The surface this binder covers is a greasy, aromatic patch with a polar rim. It belongs to a peroxiredoxin from Microbacterium, one of a family of enzymes that break down peroxides, and the sequence shown may be one domain of the full protein. The binder is a 65-residue minibinder made of three helices. Everything said here about structure and binding was computed, and nothing was measured at the bench.

Target sequence: MLSIGDVAPEFDLPDQHGRRLRLSDLRGTRTVLVFLPLAFSAVCAGELEQLSADERIFEAAGAEVVGVTVDSMFSLRAWADSVATSIRLLSDFWPHGAVSARYEAFDAARGRAQRVTVAIDGEGRVVTTFSTPADRARTTEMYVSALAEFDRSA

Starting binder sequence: MDERLAELERALYEAMEAAGIDPEEFEYAISEFEAYIEENGIDPEAADELYEEFLEALLEEVRNI

The two are predicted to dock like this:
Amino acid sequence: MLSIGDVAPEFDLPDQHGRRLRLSDLRGTRTVLVFLPLAFSAVCAGELEQLSADERIFEAAGAEVVGVTVDSMFSLRAWADSVATSIRLLSDFWPHGAVSARYEAFDAARGRAQRVTVAIDGEGRVVTTFSTPADRARTTEMYVSALAEFDRSA
Amino acid sequence: MDERLAELERALYEAMEAAGIDPEEFEYAISEFEAYIEENGIDPEAADELYEEFLEALLEEVRNI
């Protein structure tokens, strides 16, 4: 995983609506990048639902939550609709997993993202990272702990 | 190659309609691919082969929606 203090790798990816998001567009904003292995999987669906239910803790920290998978923008649109979430999902589809790999969150053997979370401050620096195995969802407590790190160096 | 690419594009348009996706949204996917080609200075023959790979991967994905 990336190290605390690293310059977060740049990205320029479409969301589920075809709208592009660059890391540079998020300057001045705290960002929580949530890498997810695969749209529609049971564990990932549960995680997306949990992130939607927990949006207030991110809002209270002034942080934007952005999901990233290797699925196409079209699959992400269908998935987001099925969960009824407004959380922005970025398609790391082409080249397959290239951004996930730069974030050290790509499983090359399986061709999908790993469950890695990267908290990035408003200056584009990594504040903390955490991960779980592919078969274990990240918890609200893990996100709360990560969000607290934004205030530690302030 | 041109005939294969045209066949893939038609199949993709059909798959998008079957999945309830506006075929005009295909242009967003193309712009992503074109940006990749431009940023990496990829020559035209290699770009056609990569475009075929891109379309095949995308078609498979959309058909599974």
């Amino acid at each position: 995983m990336l190290s605390i203090g690293d310059v977060a790798p740049e990205f320029d990816l479409p969301d589920q609506h075809g709208r592009r998001l660059r890391l540079s567009d998020l300057r001045g904003t705290r960002t929580v990048l949530v890498f997810l292995p695969l749209a529609f999987s049971a564990v990932c669906a549960g995680e997306l639902e949990q992130l939607s239910a927990d949006e207030r803790i991110f809002e209270a920290a002034g942080a934007e939550v952005v999901g990233v998978t290797v699925d196409s923008m079209f699959s992400l649109r269908a998935w987001a609709d099925s969960v009824a979430t407004s959380i922005r999902l970025l398609s790391d589809f082409w080249p397959h997993g290239a951004v996930s790999a730069r974030y050290e969150a790509f499983d090359a053997a399986r061709g999908r993202a790993q469950r890695v979370t990267v908290a990035i401050d408003g200056e584009g620096r990594v504040v903390t990272t955490f991960s779980t195995p592919a078969d274990r969802a990240r918890t609200t407590e893990m996100y709360v702990s990560a969000l607290a790190e934004f205030d530690r160096s302030a | 190659m041109d005939e294969r690419l045209a066949e893939l594009e038609r199949a993709l348009y059909e798959a998008m309609e079957a999945a309830g996706i506006d075929p005009e949204e295909f242009e967003y996917a193309i712009s992503e691919f074109e940006a990749y080609i431009e940023e990496n200075g990829i020559d035209p023959e290699a770009a056609d082969e990569l475009y075929e790979e891109f379309l095949e991967a995308l078609l498979e994905e959309v058909r599974n929606i």

On the target, F74 and M73 sit on a helix, with S75 and R77 close by. F93, W94, P95 and H96 form a loop beside them, and D71 and S72 lie on another. P14, G18 and R20, on strands, complete the site.

In the starting model, the binder's M16, I21, A29, L58 and I65 all touched the target's F74. Its F33, Y36 and F54 covered W94, while Y28 reached G18 and M73, and E32 lay against P14. At one edge, the binder's E61 hydrogen-bonded with S72 and S75, despite sitting near the like-charged D71. Each mutation below was judged against the parent sequence, meaning the best design up to that point.

### Candidate 1: A29N

This candidate put asparagine in place of alanine at position 29, in the binder's helix 2. Under A29N, the interface with the target was predicted to become much weaker, so the parent sequence stayed as it was.

A29 had been a small, nonpolar contact against the target's F74. With N29, the model no longer settled on a reliable way of docking. Asparagine is both larger and more polar than alanine, and probably suits a tight spot beside a phenylalanine poorly.

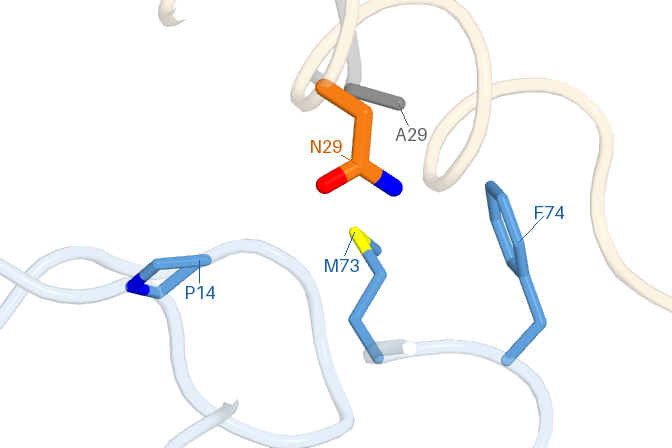
A29N, with the old side chain in gray, the new one in orange and target residues P14, M73 and F74 in blue, the variant laid onto the earlier design's pose. The close-ups each come from a single predicted structure, whose polar contacts are dashed; the text goes by what most predictions agree on, which may be fewer bonds.

### Candidate 2: Y36W

Here tryptophan replaced tyrosine at position 36, further along helix 2. Following Y36W, the target was predicted to be bound better than by the parent sequence, and the mutation was carried forward.

Y36 had rested on the target's W94 and P95, and W36 kept both contacts. Tryptophan's larger aromatic surface may simply cover this pair more fully. The new model also showed a salt bridge between the binder's E25 and the target's R77, so the gain may not come from position 36 alone.

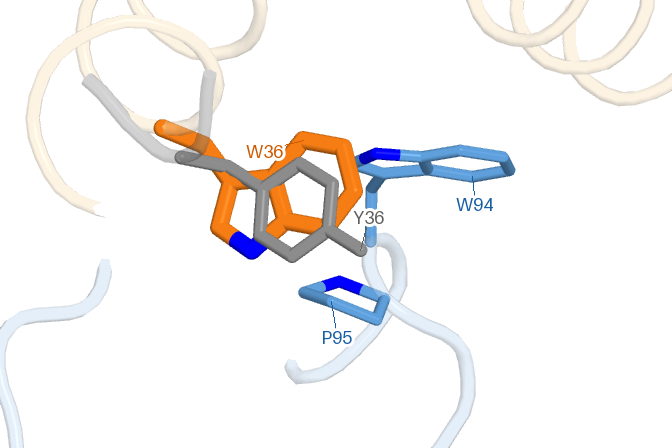
Y36W, drawn with target residues W94 and P95.

### Candidate 3: E25D

The next mutation shortened the acid at position 25, in helix 2, from glutamate to aspartate. Predicted affinity for E25D: compromised, though not drastically. The parent sequence was kept.

In the parent, E25 formed the salt bridge with the target's R77. With D25, the prediction gave no dependable pose, so there is no trustworthy contact to compare. Aspartate carries the same negative charge on a shorter side chain, and that lost reach is a plausible reason for the decline.

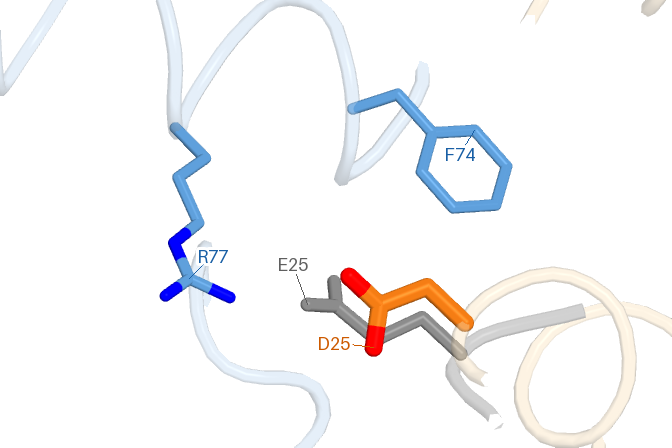
E25D, drawn with target residues F74 and R77.

### Candidate 4: I65V

This candidate changed the binder's last residue, in the loop after helix 3, from isoleucine to valine. Taken on its own, I65V appeared to disfavor binding strongly in the prediction, and it was not carried forward.

I65 had lain against the target's F74 and S75. V65 is just as nonpolar but one carbon smaller, and the model could not place the complex with confidence. Less greasy surface against F74 may be part of the story, but so small a trim does not obviously account for so large a predicted loss.

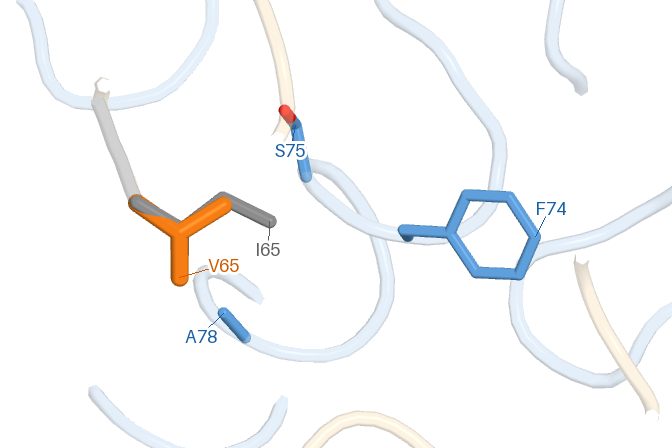
I65V, drawn with target residues F74, S75 and A78, the variant laid onto the earlier design's pose.

### Candidate 5: E25K

Position 25 came up again, this time with lysine replacing glutamate. Under E25K, the interface with the target was predicted to become much weaker, and the parent sequence was unchanged.

The mutation swapped a negative side chain for a positive one. In the parent, E25 paired with the target's positively charged R77; with K25, no convincing pose emerged. Like charges repel, so a lysine facing an arginine is a likely source of trouble.

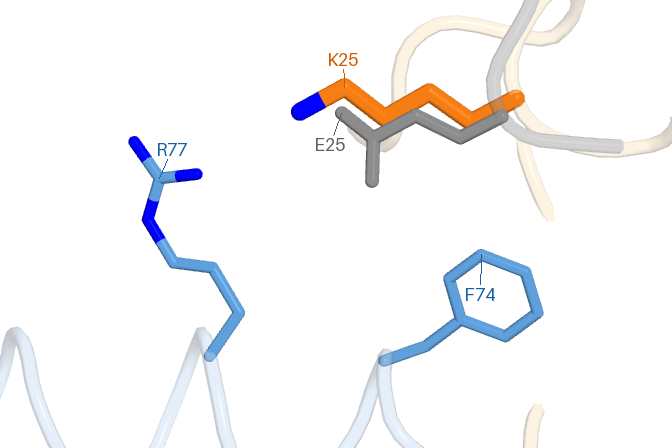
E25K, drawn with target residues F74 and R77.

### Candidate 6: A57R

Here a small alanine in helix 3 became a long, positively charged arginine. Following A57R, the target was predicted to be bound better than by the parent sequence, so R57 joined W36 in the design carried forward.

A57 had made only marginal contact with the target's F93. R57 lay across F93 and H96 and hydrogen-bonded with H96, which fits a long side chain that has both greasy and polar parts. Other binder residues shifted too: Y28 gained a hydrogen bond to the backbone of G18, E53 came to rest on W94, and E61 touched F93. The benefit may be shared among these changes.

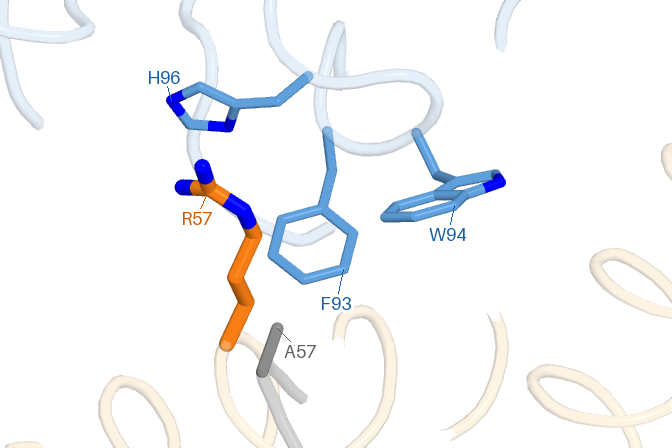
A57R, drawn with target residues F93, W94 and H96.

### Candidate 7: Y28F

This mutation removed the hydroxyl from the tyrosine at position 28, in helix 2. Predicted affinity for Y28F: essentially unaltered. The parent sequence stayed in place.

Y28 had touched the target's M73 and hydrogen-bonded to the backbone of G18. F28 could no longer make that hydrogen bond, but it kept its hold on M73 and lay against G18 as well. The retained aromatic contact may offset the lost polar one.

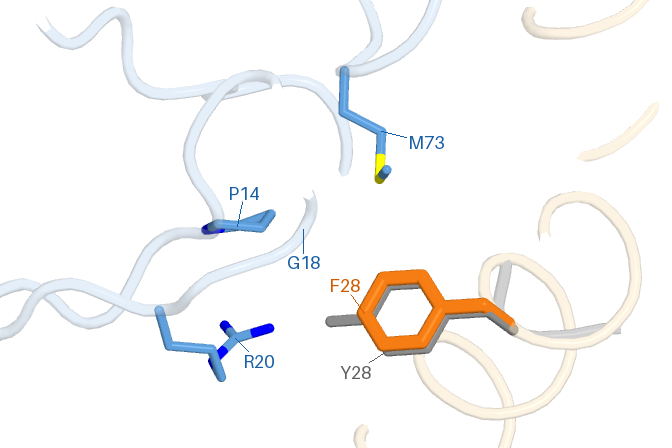
Y28F, drawn with target residues P14, G18, R20 and M73.

### Candidate 8: E25Q

Glutamine now took the place of glutamate at position 25. Taken on its own, E25Q appeared to be roughly binding-neutral in the prediction, and the parent sequence was retained.

By this stage, E25 both touched the target's F74 and formed the salt bridge with R77. Q25 kept the first contact and lost the second. Glutamine is nearly the same size and shape as glutamate but has no charge, so the result suggests that the salt bridge itself contributes little to predicted binding here.

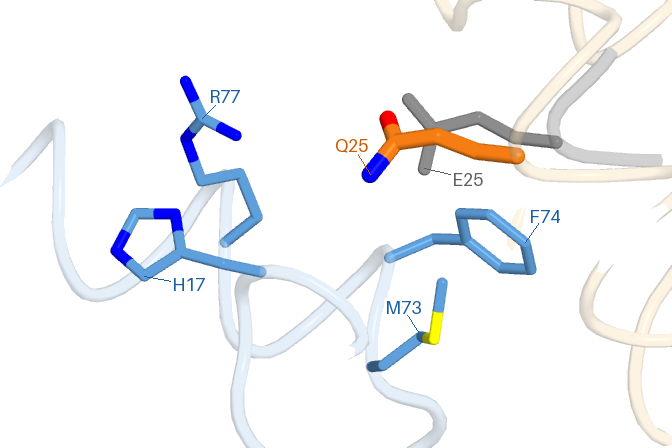
E25Q, drawn with target residues H17, M73, F74 and R77.

### Candidate 9: E25Y

The same position was then given a tyrosine. Under E25Y, the interface with the target was predicted to become weaker, and the mutation was left behind.

Y25 held on to the target's F74 and added contact with M73, but it lost the salt bridge with R77. Since glutamine lost that bridge at no clear predicted cost, the missing charge pair is not a sufficient explanation. Tyrosine's bulk may fit less well here, although the contacts alone do not show it.

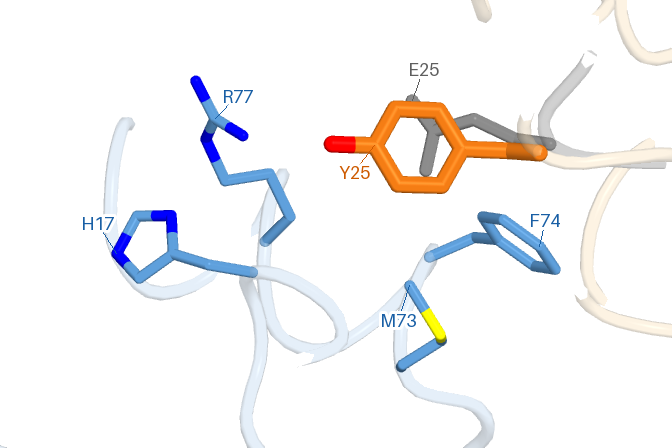
E25Y, drawn with target residues H17, M73, F74 and R77.

### Candidate 10: L50N

This candidate placed asparagine where leucine had been at position 50, near the start of helix 3. Following L50N, the target was predicted to be bound far worse than by the parent sequence, which therefore stood.

Both L50 and N50 touched the target's W94, but the binder's overall placement shifted with the mutation. Asparagine offers W94 a small polar group instead of a greasy one, which may make it a poorer anchor.

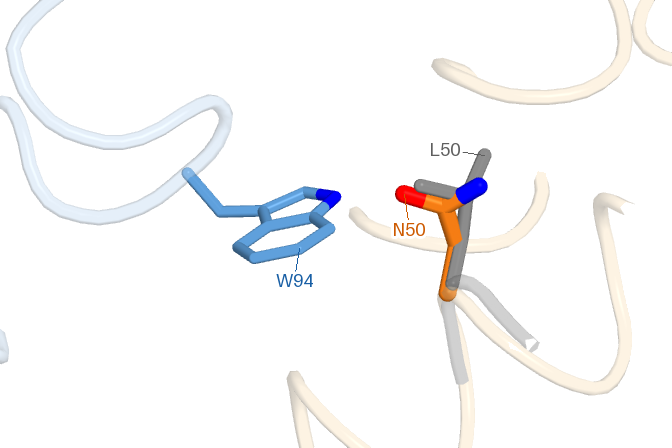
L50N, drawn with target residue W94.

### Candidate 11: L50H

Histidine was the next replacement for leucine at position 50. Predicted affinity for L50H: about the same as before. The parent sequence kept its leucine.

H50 touched the target's W94, as L50 had. Histidine is polar like asparagine, but it also has an aromatic ring, and a flat ring can sit comfortably against tryptophan. That may be why this substitution was tolerated in the prediction.

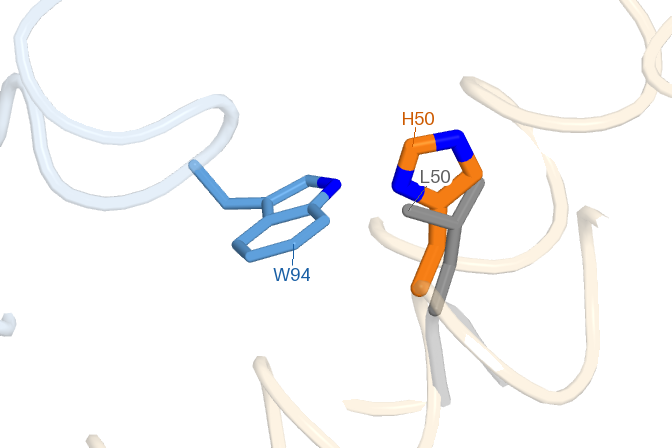
L50H, drawn with target residue W94.

### Candidate 12: A29S

Attention returned to position 29 in helix 2, with serine replacing alanine. Taken on its own, A29S appeared to disfavor binding strongly in the prediction, and A29 was kept.

The parent's A29 sat against the target's F74. S29 is only slightly larger, yet the model again lost its confidence in the pose. Because the change in size is so modest, the added polarity next to F74 is the likelier problem, and asparagine at this position would share it.

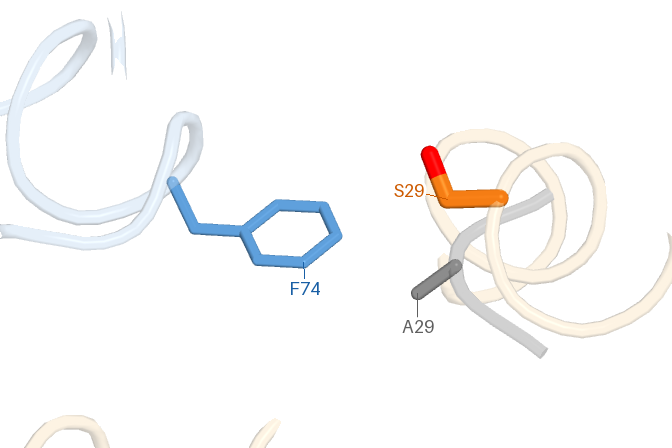
A29S, drawn with target residue F74, the variant laid onto the earlier design's pose.

### Candidate 13: R57Q

This mutation replaced the arginine at position 57, in helix 3, with glutamine. Under R57Q, the interface with the target was predicted to become much weaker, and the parent sequence kept R57.

R57 had lain against the target's F93 and H96 and hydrogen-bonded with H96. Q57 stayed on F93 but lost H96 altogether. Glutamine is shorter than arginine and uncharged, so the loss of reach toward H96 is a reasonable explanation.

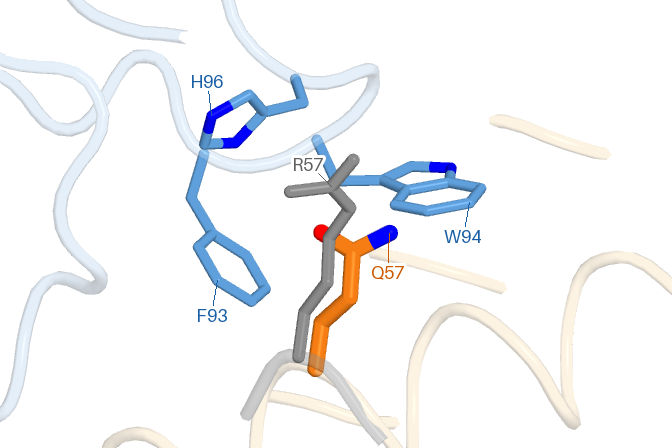
R57Q, drawn with target residues F93, W94 and H96.

### Candidate 14: F54I

In the middle of helix 3, isoleucine replaced phenylalanine at position 54. Following F54I, the target was predicted to be bound far worse than by the parent sequence, and the mutation was dropped.

F54 had covered both F93 and W94 on the target. With I54, the model offered no pose worth trusting. Isoleucine is greasy but not aromatic, which suggests that a flat ring matters against these two aromatic neighbors.

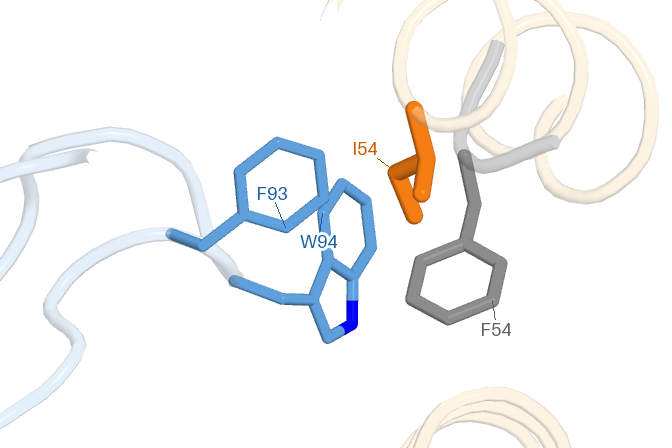
F54I, drawn with target residues F93 and W94.

### Candidate 15: W36M

Position 36, by now a tryptophan, was changed to methionine. Predicted affinity for W36M: badly compromised. W36 remained in the parent sequence.

W36 had rested on the target's W94 and P95, and no reliable pose survived its replacement. Methionine is nonpolar and flexible but has no ring, so it probably cannot replace the broad aromatic face that tryptophan presents to this pair.

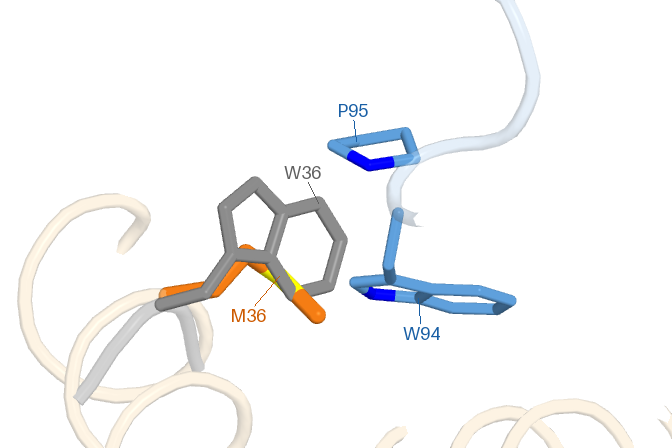
W36M, drawn with target residues W94 and P95, the variant laid onto the earlier design's pose.

### Candidate 16: E25D

Aspartate was tried again at position 25, now in a parent that also carried R57. Taken on its own, E25D appeared to disfavor binding strongly in the prediction, and E25 was retained.

This time the pose was clear, and D25 kept both of E25's contacts: the touch on the target's F74 and the salt bridge with R77. The listed contacts therefore do not explain the large predicted loss. The shorter side chain may hold them less favorably, but that remains a guess.

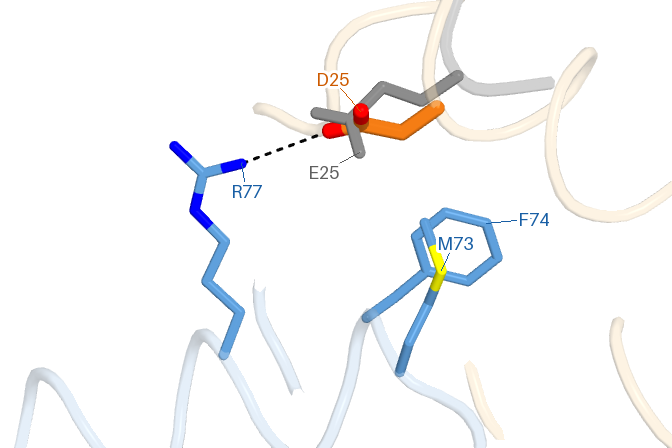
E25D in the later parent, drawn with target residues M73, F74 and R77.

### Candidate 17: E53M

This candidate exchanged a charged glutamate for a nonpolar methionine at position 53, in helix 3. Under E53M, the interface with the target was predicted to become much weaker, so E53 stayed.

E53 had lain against the target's W94, whereas M53 made only glancing contact with it. A greasier residue might have been expected to suit tryptophan, yet the contact shrank. The model does not show why, only that hydrophobicity alone was no help here.

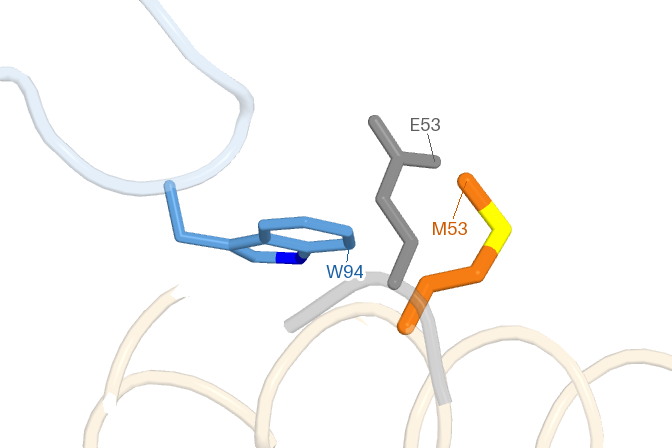
E53M, drawn with target residue W94.

### Candidate 18: F54Y

Tyrosine replaced phenylalanine at position 54, in helix 3. Following F54Y, the target was predicted to be bound better than by the parent sequence, and Y54 was carried forward.

Y54 touched the target's F93 and W94, just as F54 had. The mutation keeps the aromatic ring and adds a hydroxyl, but no new hydrogen bond to the target appeared at this position. The contacts are consistent with a good fit without explaining the improvement.

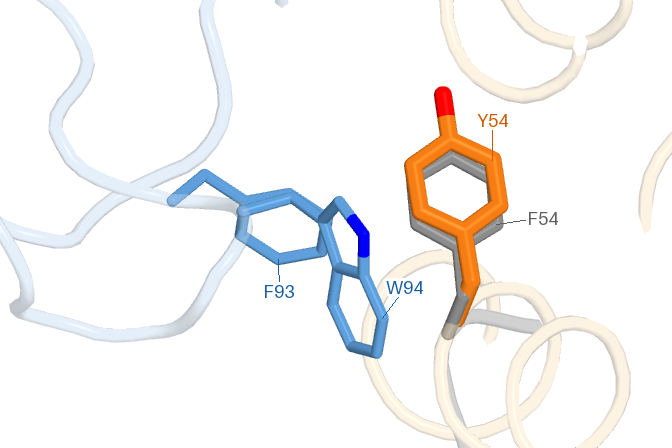
F54Y, drawn with target residues F93 and W94.

### The finished design

The best design overall was this last one, which combines Y36W, A57R and F54Y. It was predicted to bind far better than the starting sequence, with a confidently modelled interface. In that model, the binder's E32 also forms a salt bridge with the target's R20.

Final binder sequence: MDERLAELERALYEAMEAAGIDPEEFEYAISEFEAWIEENGIDPEAADELYEEYLERLLEEVRNI

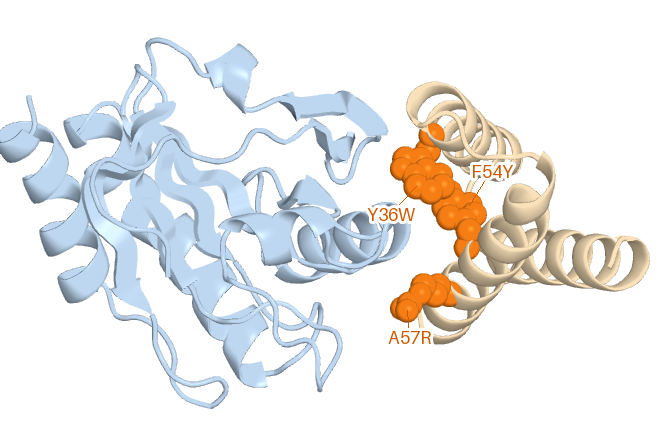
The whole final complex, with the target in pale blue, the binder in pale orange and the side chains that differ from the start as orange spheres.

### What this target wants from a binder

The predictions favor a binder that meets the target's F93, W94 and P95 with aromatic rings. Position 36 did best with tryptophan and position 54 with tyrosine, while the ringless replacements tried there, methionine and isoleucine, were both predicted to be costly. Position 50, which also touches W94, accepted leucine or histidine but not asparagine.

Around the target's F74, the predictions favor small, nonpolar A29 and full-sized I65. Polar substitutions at position 29 and even a slight trim at position 65 are best avoided. M16, I21 and L58 also touch F74, but they were never varied, so their importance is inferred from contact alone.

At position 57, a long, positively charged arginine that reaches H96 was favored over both alanine and glutamine, although other contacts changed when it arrived. At position 28, an aromatic ring over M73 seems sufficient, with or without tyrosine's hydroxyl.

Position 25, near R77, calls for the length of glutamate or glutamine. The salt bridge looks dispensable, but aspartate, lysine and tyrosine were all predicted to do worse. Glutamate is also the safer choice at position 53, for reasons the contacts leave open. E61, with its hydrogen bonds to S72 and S75, was never tested, so keeping it is a cautious default rather than a demonstrated need.